User: The target is UPF0235 protein DW355_17300 from Betaproteobacteria.

Target sequence: MDRNPAQAHHAPAPSFLHPQKDGSVLVDIRVMPNASTTQIQGLFDGALAVRLHAPPVDGKANEALRIWLARTLGIPKSGVSLLHGTSARRKQLRVASQVATEADWAQLKVPGPSSSN

Starting nanobody, numbered sequentially: QVQLQESGGGLVQPGGSLRLSCAASGRTFRLYSMGWFRQAPGKGREFVASITRGGGITDYTDSVKGRFTISRDNAKNTMYLQMNNLKPEDTATYYCARIRTTVTGEYLVVNEHWGQGTQVTVSS

Predicted complex (target, then binder):
């Protein structure tokens, strides 16, 4: 049972994450396709900007994004679905409630300069 | 099945440095974000630093920023905490743990499993 948090930093959810009353989390992503590797680039208009390693074919790009998000959060692919933006660069994905509590949401933080130098 | 072993603590003068290590057994180290926590006598356990499983994102409690550096070597199943410019208020038992981070930034210790701890004492 993971109800016993250590003293932690608490902040409002990032602009691209929308916790829902039913326990699911919506994730806004702005996709930049045709990348050599998939990686977070930053924020774009409140969405998480992601360079996506996928062919520029809608079904393949959408599936690649869904798989990438699941792997990044450490949850099963079946817990991630595309909600909006099938043909758009701005997409909204849904992380189902039963896996949202198991996800490691820090993996979606926008990378800054390494503080370890 | 998973064991966490901290090492590298000791007695050091103010301004000194120590490097803590957290060695993990088992196959799952690289699958988790990791964190350092500390507990001074008579106080609760507090967050010190965290690092994502790929090492690309780190976080620190305010009192250690600029002085402590967290890192990890997934090939060696080991996480580190370089502690520089140590102060008496850094005196505590330091623990490592596998963590997850909630949507609101809360750190949860996976299965409530902690390492055994290593003592850091900063005293003249």
């Amino acid at each position: 049972m993971d109800r016993n948090p250590a003293q932690a930093h608490h902040a409002p959810a990032p602009s691209f994450l929308h916790p829902q009353k039913d326990g699911s989390v919506l994730v806004d992503i702005r996709v930049m396709p045709n990348a050599s590797t998939t990686q977070i680039q930053g924020l774009f208009d409140g969405a998480l900007a992601v360079r996506l390693h996928a062919p520029p074919v809608d079904g393949k790009a959408n599936e690649a994004l869904r798989i990438w998000l699941a792997r990044t959060l450490g949850i099963p692919k079946s817990g991630v679905s595309l909600l909006h933006g099938t043909s758009a660069r701005r997409k909204q994905l849904r992380v189902a409630s039963q896996v949202a509590t198991e996800a490691d949401w820090a993996q979606l933080k926008v990378p800054g300069p390494s503080s370890s130098n | 099945q998973v064991q966490l072993q901290e090492s590298g603590g000791g007695l050091v003068q103010p301004g000194g440095s120590l490097r803590l290590s957290c060695a993990a057994s088992g196959r799952t180290f690289r699958l988790y974000s990791m964190g350092w926590f500390r507990q001074a006598p008579g106080k609760g356990r507090e967050f010190v630093a965290s690092i994502t499983r790929g090492g690309g994102i780190t976080d620190y409690t305010d009192s250690v920023k600029g002085r402590f550096t967290i890192s990890r070597d997934n090939a060696k199943n080991t996480m580190y905490l370089q502690m520089n410019n140590l102060k008496p208020e850094d005196t505590a038992t330091y623990y490592c743990a596998r963590i997850r981070t909630t949507v609101t930034g809360e750190y949860l210790v996976v299965n409530e499993h902690w390492g055994q701890g290593t003592q850091v004492t900063v005293s003249s």

Reply: Every structure and binding outcome here is predicted by computer rather than measured.

User: What does T52S do? The binder's Thr52, in CDR2, rests against target Ala106 and Gln107.

Reply: It is predicted to diminish binding, so the starting nanobody remains the working design. No reliable pose emerges. Serine keeps the hydroxyl but lacks threonine's methyl group, which may help fill the space against this target helix.

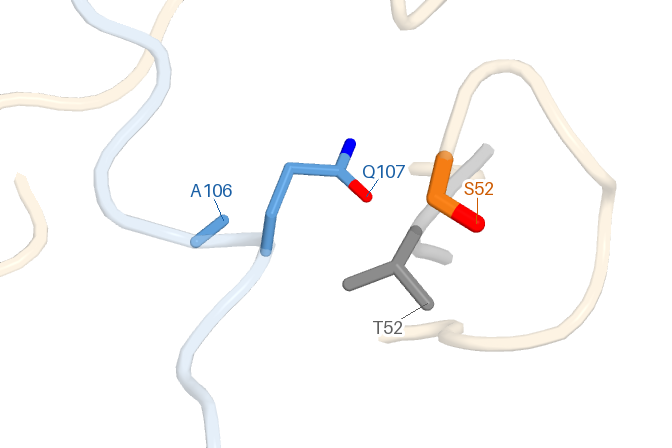
T52S near target Ala106 and Gln107, with the old side chain gray, the new one orange and target residues blue. Throughout, dashed lines are the polar contacts of just the one model drawn; the text goes by what most predictions agree on, which may be fewer bonds.

User: What about T52Y with I57V? The binder's Ile57, also in CDR2, touches target Lys109.

Reply: The pair brings a large predicted loss, and the model cannot place the binder with confidence. Tyrosine may be too bulky beside Ala106, though the two mutations are not separated here.

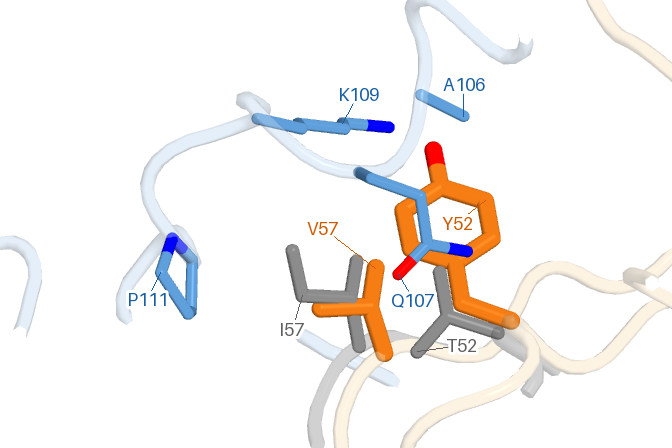
T52Y and I57V with target Ala106, Gln107, Lys109 and Pro111.

User: And R100P with Y107A, in CDR3? Binder Arg100 hydrogen-bonds to the backbone of target Thr101 and contacts Glu102, while binder Tyr107 lies against target His9.

Reply: Predicted binding falls sharply, with no dependable pose. Proline cannot supply arginine's hydrogen bond and alanine removes an aromatic ring, so either could contribute.

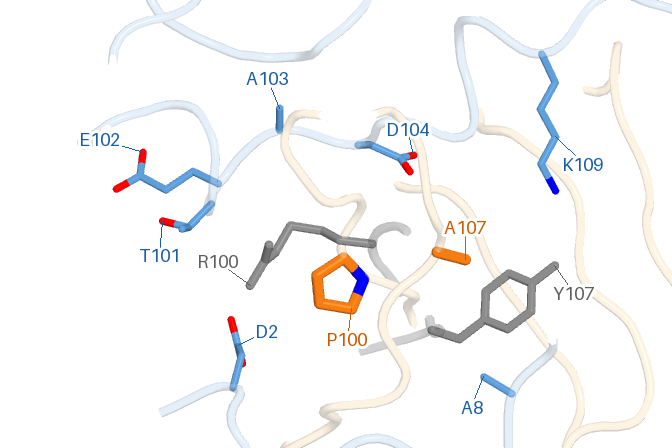
R100P and Y107A, laid onto the earlier pose, with target residues including Thr101, Glu102 and Asp104.

User: How do I99E and G105T fare? In CDR3, Ile99 only grazes target Asp104, and Gly105 grazes target His9.

Reply: They are predicted to diminish binding greatly, leaving the pose uncertain. Such faint contacts explain little, but glutamate might repel Asp104, or threonine might restrict a bend that glycine allows.

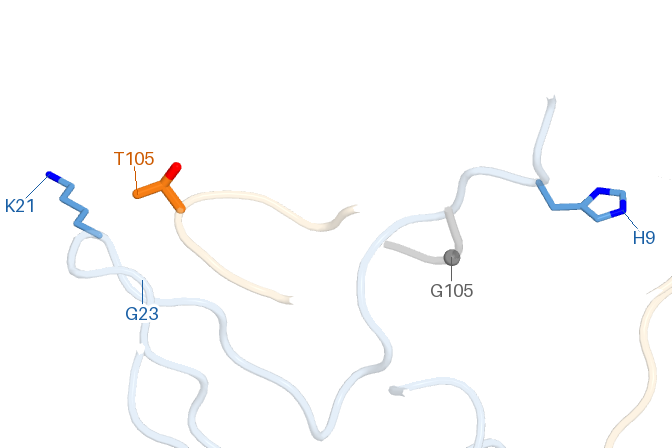
G105T, laid onto the earlier pose, with target His9, Lys21 and Gly23.

User: What of R53P with I99F? In CDR2, Arg53 hydrogen-bonds to the backbone of target Arg71 and Thr72 and leans on Gln107. Binder Ile99 skims target Asp104.

Reply: The predicted loss is large, and no convincing complex forms. Proline may distort CDR2, or phenylalanine may crowd the base of CDR3.

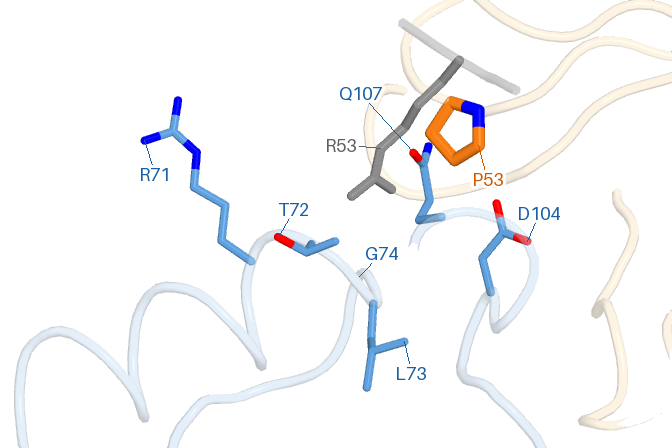
R53P with target residues including Arg71, Thr72 and Gln107.

User: Consider S33V with R100Y. In CDR1, Ser33 hydrogen-bonds to target Asp104 and Gln107, while binder Arg100 holds target Thr101 and Glu102.

Reply: Binding is predicted to drop steeply, without a trustworthy pose. Valine has no hydroxyl for those hydrogen bonds, and tyrosine removes a positive charge beside acidic residues.

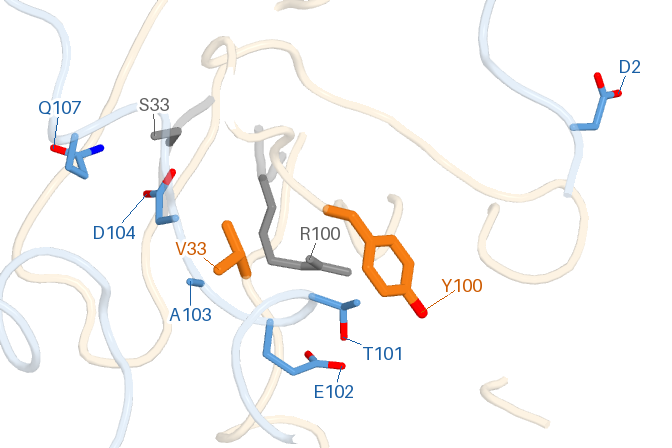
S33V and R100Y with target residues including Glu102, Asp104 and Gln107.

User: What does R100Y do alone to that contact with target Thr101 and Glu102?

Reply: It causes a large predicted loss by itself, with the pose again unresolved. Arginine's long, positive side chain probably suits the patch around target Glu102 and Asp104 in a way a rigid, neutral ring cannot.

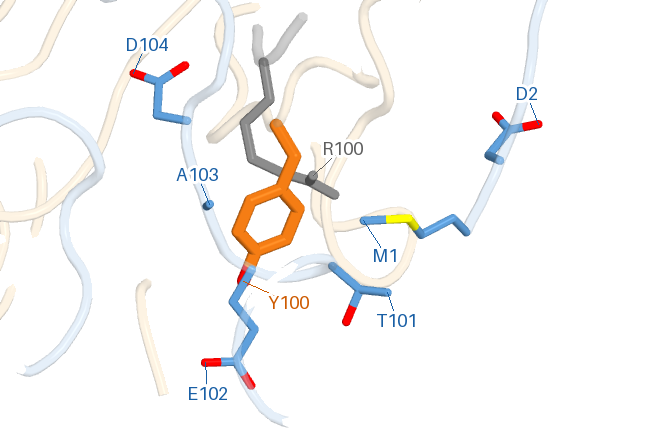
R100Y with target residues including Thr101, Glu102 and Asp104.

User: And R100Y alongside T58S? Thr58, in CDR2, just brushes target Ser115.

Reply: This too is predicted to diminish binding severely, and the binder finds no settled position. R100Y is enough to account for that, so we learn little about Ser58.

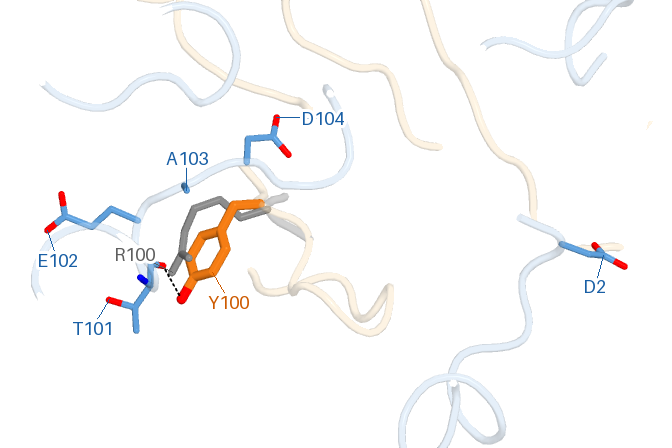
R100Y with target Asp2 and Thr101 through Asp104.

User: How about I99K with L108N? These CDR3 residues lightly touch target Asp104 and Asp2, respectively.

Reply: The result is a heavy predicted loss, with no reliable pose. Designs with an acidic, aromatic or basic residue at binder position 99 all fare badly, hinting that isoleucine supports the loop, but each carries a second mutation.

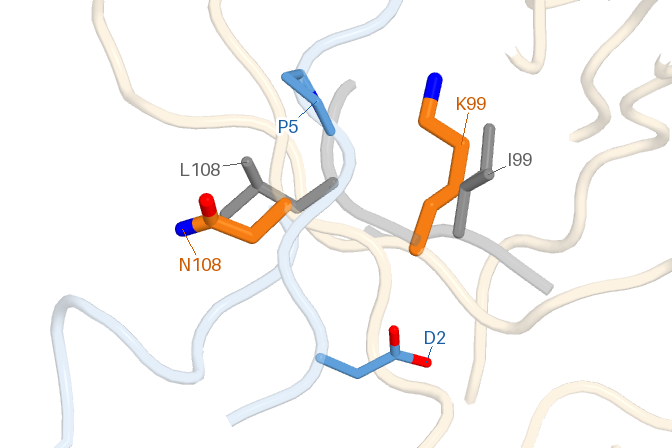
I99K and L108N with target Asp2 and Pro5.

User: What happens with R53N and V103I? Binder Arg53 contacts target Arg71, Thr72 and Gln107. Val103, in CDR3, nestles against target Leu17, Pro19 and Trp105.

Reply: The pair is predicted to boost binding and becomes the working design. Asn53 gives up the hydrogen bonds to the target backbone but still touches Gln107. Ile103 keeps valine's partners and adds target Val25, while binder Ile57 gains target Pro111. The extra carbon plausibly fills the hydrophobic pocket better, though neither mutation is tested alone.

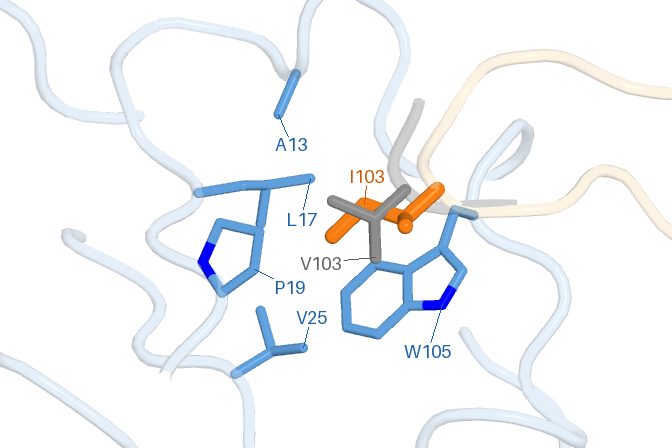
V103I with target Ala13, Leu17, Pro19, Val25 and Trp105.

User: What about S33N with N53R? Binder Ser33 hydrogen-bonds to target Asp104 and Gln107, and binder Asn53 sits against Gln107.

Reply: Together they give a large predicted loss and an uncertain pose. Arginine is tolerated at position 53 in the starting design, so suspicion falls more on Asn33.

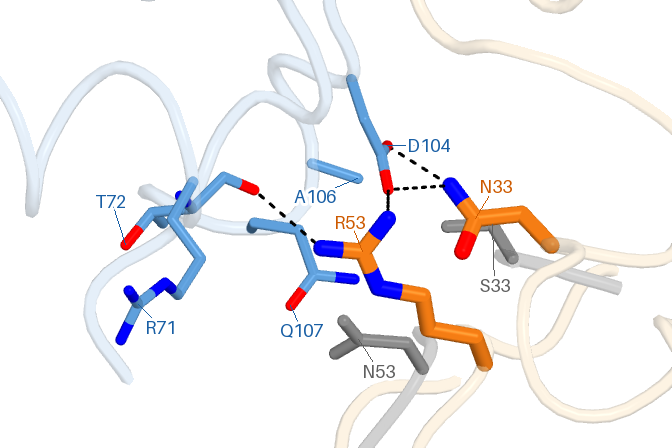
S33N and N53R with target residues including Arg71, Asp104 and Gln107.

User: And S33N alone, replacing the serine bonded to target Asp104 and Gln107?

Reply: Predicted binding drops sharply here too, with no credible pose. Asparagine can form hydrogen bonds, but it is larger, so the site probably needs serine's small size as well as its polarity.

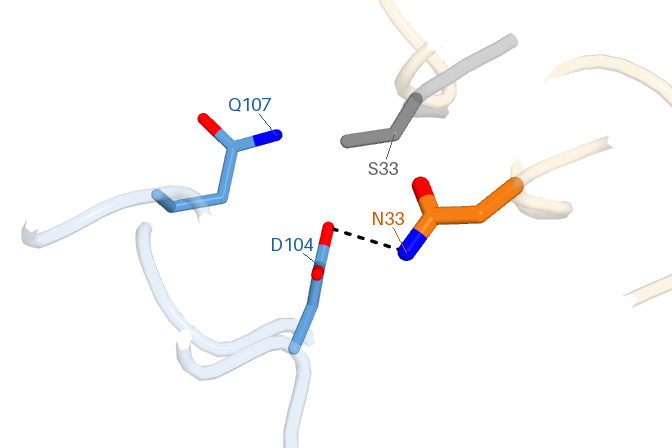
S33N with target Asp104 and Gln107.

User: How do N53S and I57V fare? Binder Asn53 touches target Gln107, and binder Ile57 lies on target Lys109 and Pro111.

Reply: They yield a predicted gain and are carried into the working design. Ser53 hydrogen-bonds to Gln107 through both backbone and side chain, although binder Ser33 loses its bond to that residue. Val57 keeps both contacts. Binder Gly56 gains a backbone hydrogen bond to target Ser115, and binder Glu106 meets target Ala8. Serine's fit with Gln107 may be the reason, but Val57 could share the credit.

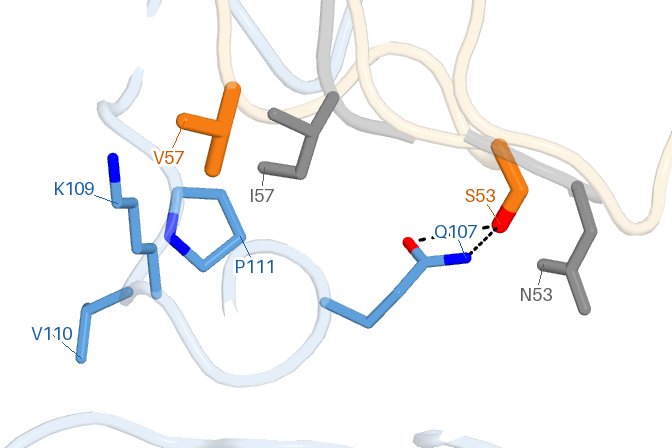
N53S and I57V with target Gln107, Lys109, Val110 and Pro111.

User: What of Y107T with V109I, in CDR3? Tyr107 rests on target His9, while Val109 makes a backbone-to-backbone hydrogen bond with target Asp2 and touches Asn4.

Reply: Predicted binding is essentially unchanged, and the working design stays. Neither new residue keeps a steady contact, and binder Val57 and Glu106 lose target Pro111 and Ala8, respectively. Contacts with the target's N-terminal stretch therefore seem dispensable.

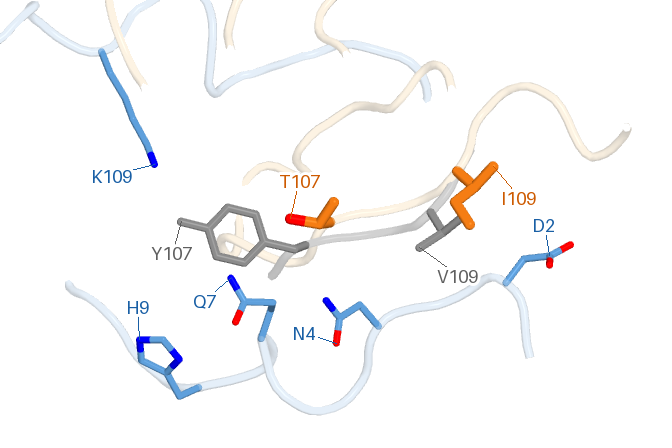
Y107T and V109I with target residues including Asp2, Asn4 and His9.

User: And S53D with G56D, in CDR2? Ser53 hydrogen-bonds to target Gln107, and Gly56's backbone to target Ser115.

Reply: They are predicted to diminish binding greatly. Asp53 retains only its backbone bond to Gln107, and Asp56 has no lasting contact, although binder Ile103 picks up target Pro19 and Val25. Lost hydrogen bonds, added negative charge or the loss of glycine's flexibility could each be responsible.

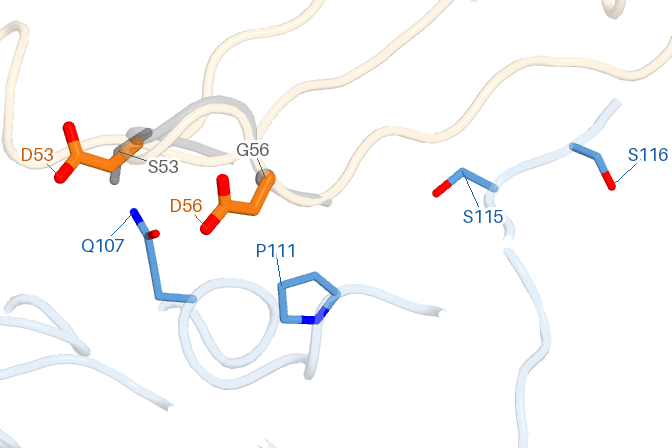
S53D and G56D with target Gln107, Pro111, Ser115 and Ser116.

User: What do G105P and L108R do? In CDR3, Gly105 skims target His9, and Leu108 lies against target Arg3.

Reply: They give a predicted loss and are not kept. The pose shifts: Pro105 makes no steady contact, and Arg108 only brushes target Ala6, Gln7 and His9. Binder Ile103 and Tyr107 gain target Pro19 and Pro14, respectively, but the contacts with target Ser115 and Ala8 disappear. Proline may reshape the loop, or arginine may be a poor neighbor for Arg3.

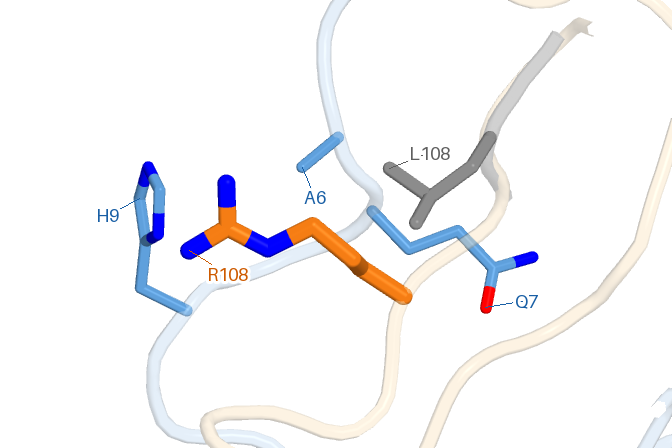
L108R with target Ala6, Gln7 and His9, the old binder laid onto the new pose.

User: What about Y107I, replacing the binder tyrosine that lies on target His9?

Reply: It is predicted to boost binding and joins the working design. Ile107 has no steady target contact, and binder Gly56 and Glu106 lose target Ser115 and Ala8, so the contacts do not explain the gain. Isoleucine might favor a useful CDR3 shape.

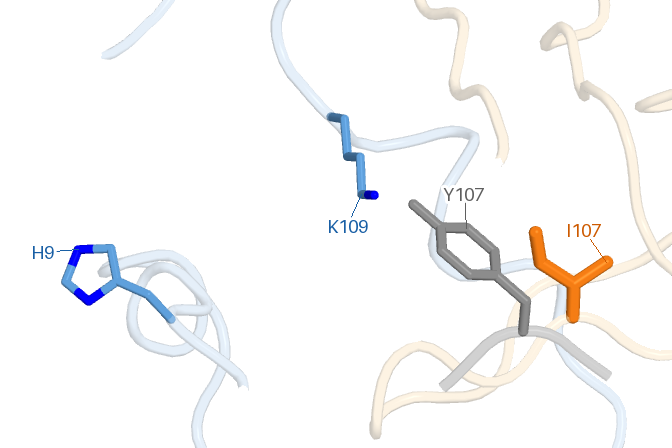
Y107I with target His9 and Lys109.

User: And G54S with D59E? Neither CDR2 residue consistently touches the target in the working design.

Reply: Predicted binding stays about level, so neither is kept. Ser54 remains out of contact, while the longer Glu59 reaches target Lys109 to form a salt bridge. An exposed charge pair may add little, because both partners already interact well with water.

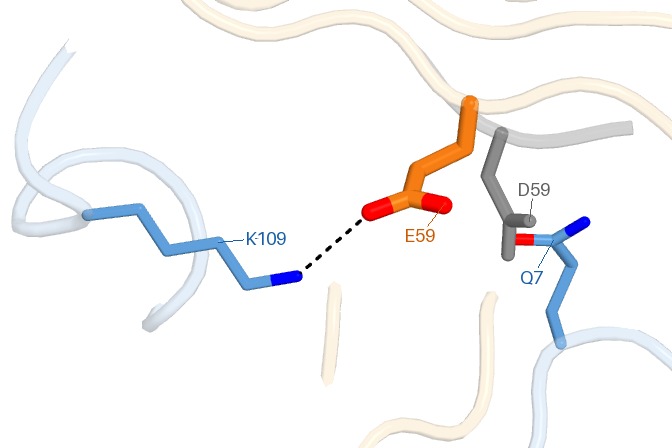
D59E with target Gln7 and Lys109.

User: Which design is best overall, and what does this target want?

Reply: The best carries R53S, I57V, V103I and Y107I, with a confidently modelled interface and a large predicted gain over the start.

Its sequence: QVQLQESGGGLVQPGGSLRLSCAASGRTFRLYSMGWFRQAPGKGREFVASITSGGGVTDYTDSVKGRFTISRDNAKNTMYLQMNNLKPEDTATYYCARIRTTITGEILVVNEHWGQGTQVTVSS

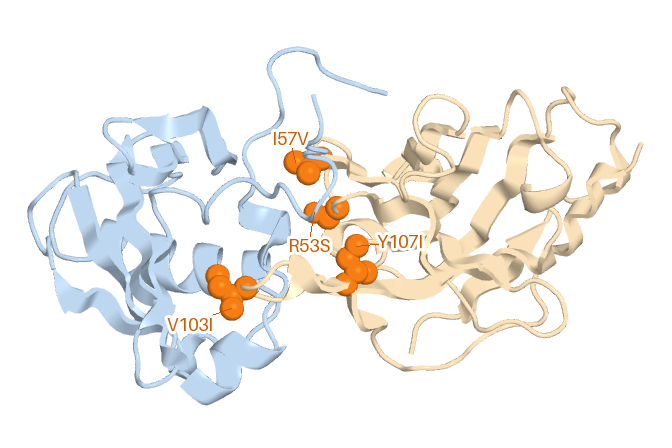
The final complex, with the target pale blue, the binder pale orange and side chains that differ from the start as orange spheres.

The predictions favor a binder centered on target residues Thr101 to Pro111. In CDR3, they favor arginine at 100, hydrogen-bonding to the backbone of target Thr101 beside acidic Glu102 and Asp104. The binder's own Thr101 uses its backbone to bond with target Asp104 and Trp105, and a branched hydrophobic residue at 103 fits against target Leu17 and Trp105.

In CDR1 and CDR2, they favor compact side chains: serine at 33 for target Asp104, threonine at 52 against Ala106, serine at 53 for Gln107, and valine at 57 on Lys109 and Pro111. The backbone of binder Leu31 also bonds to Gln107. Isoleucine is preferred at binder position 107, for unclear reasons.

The clearest things to avoid are tyrosine at 100, asparagine at 33 and serine at 52. Prolines in the loops, aspartates at 53 and 56, and replacements for Ile99 also accompany predicted losses, though only in paired mutations. Contacts with the target's N-terminal stretch appear to matter little.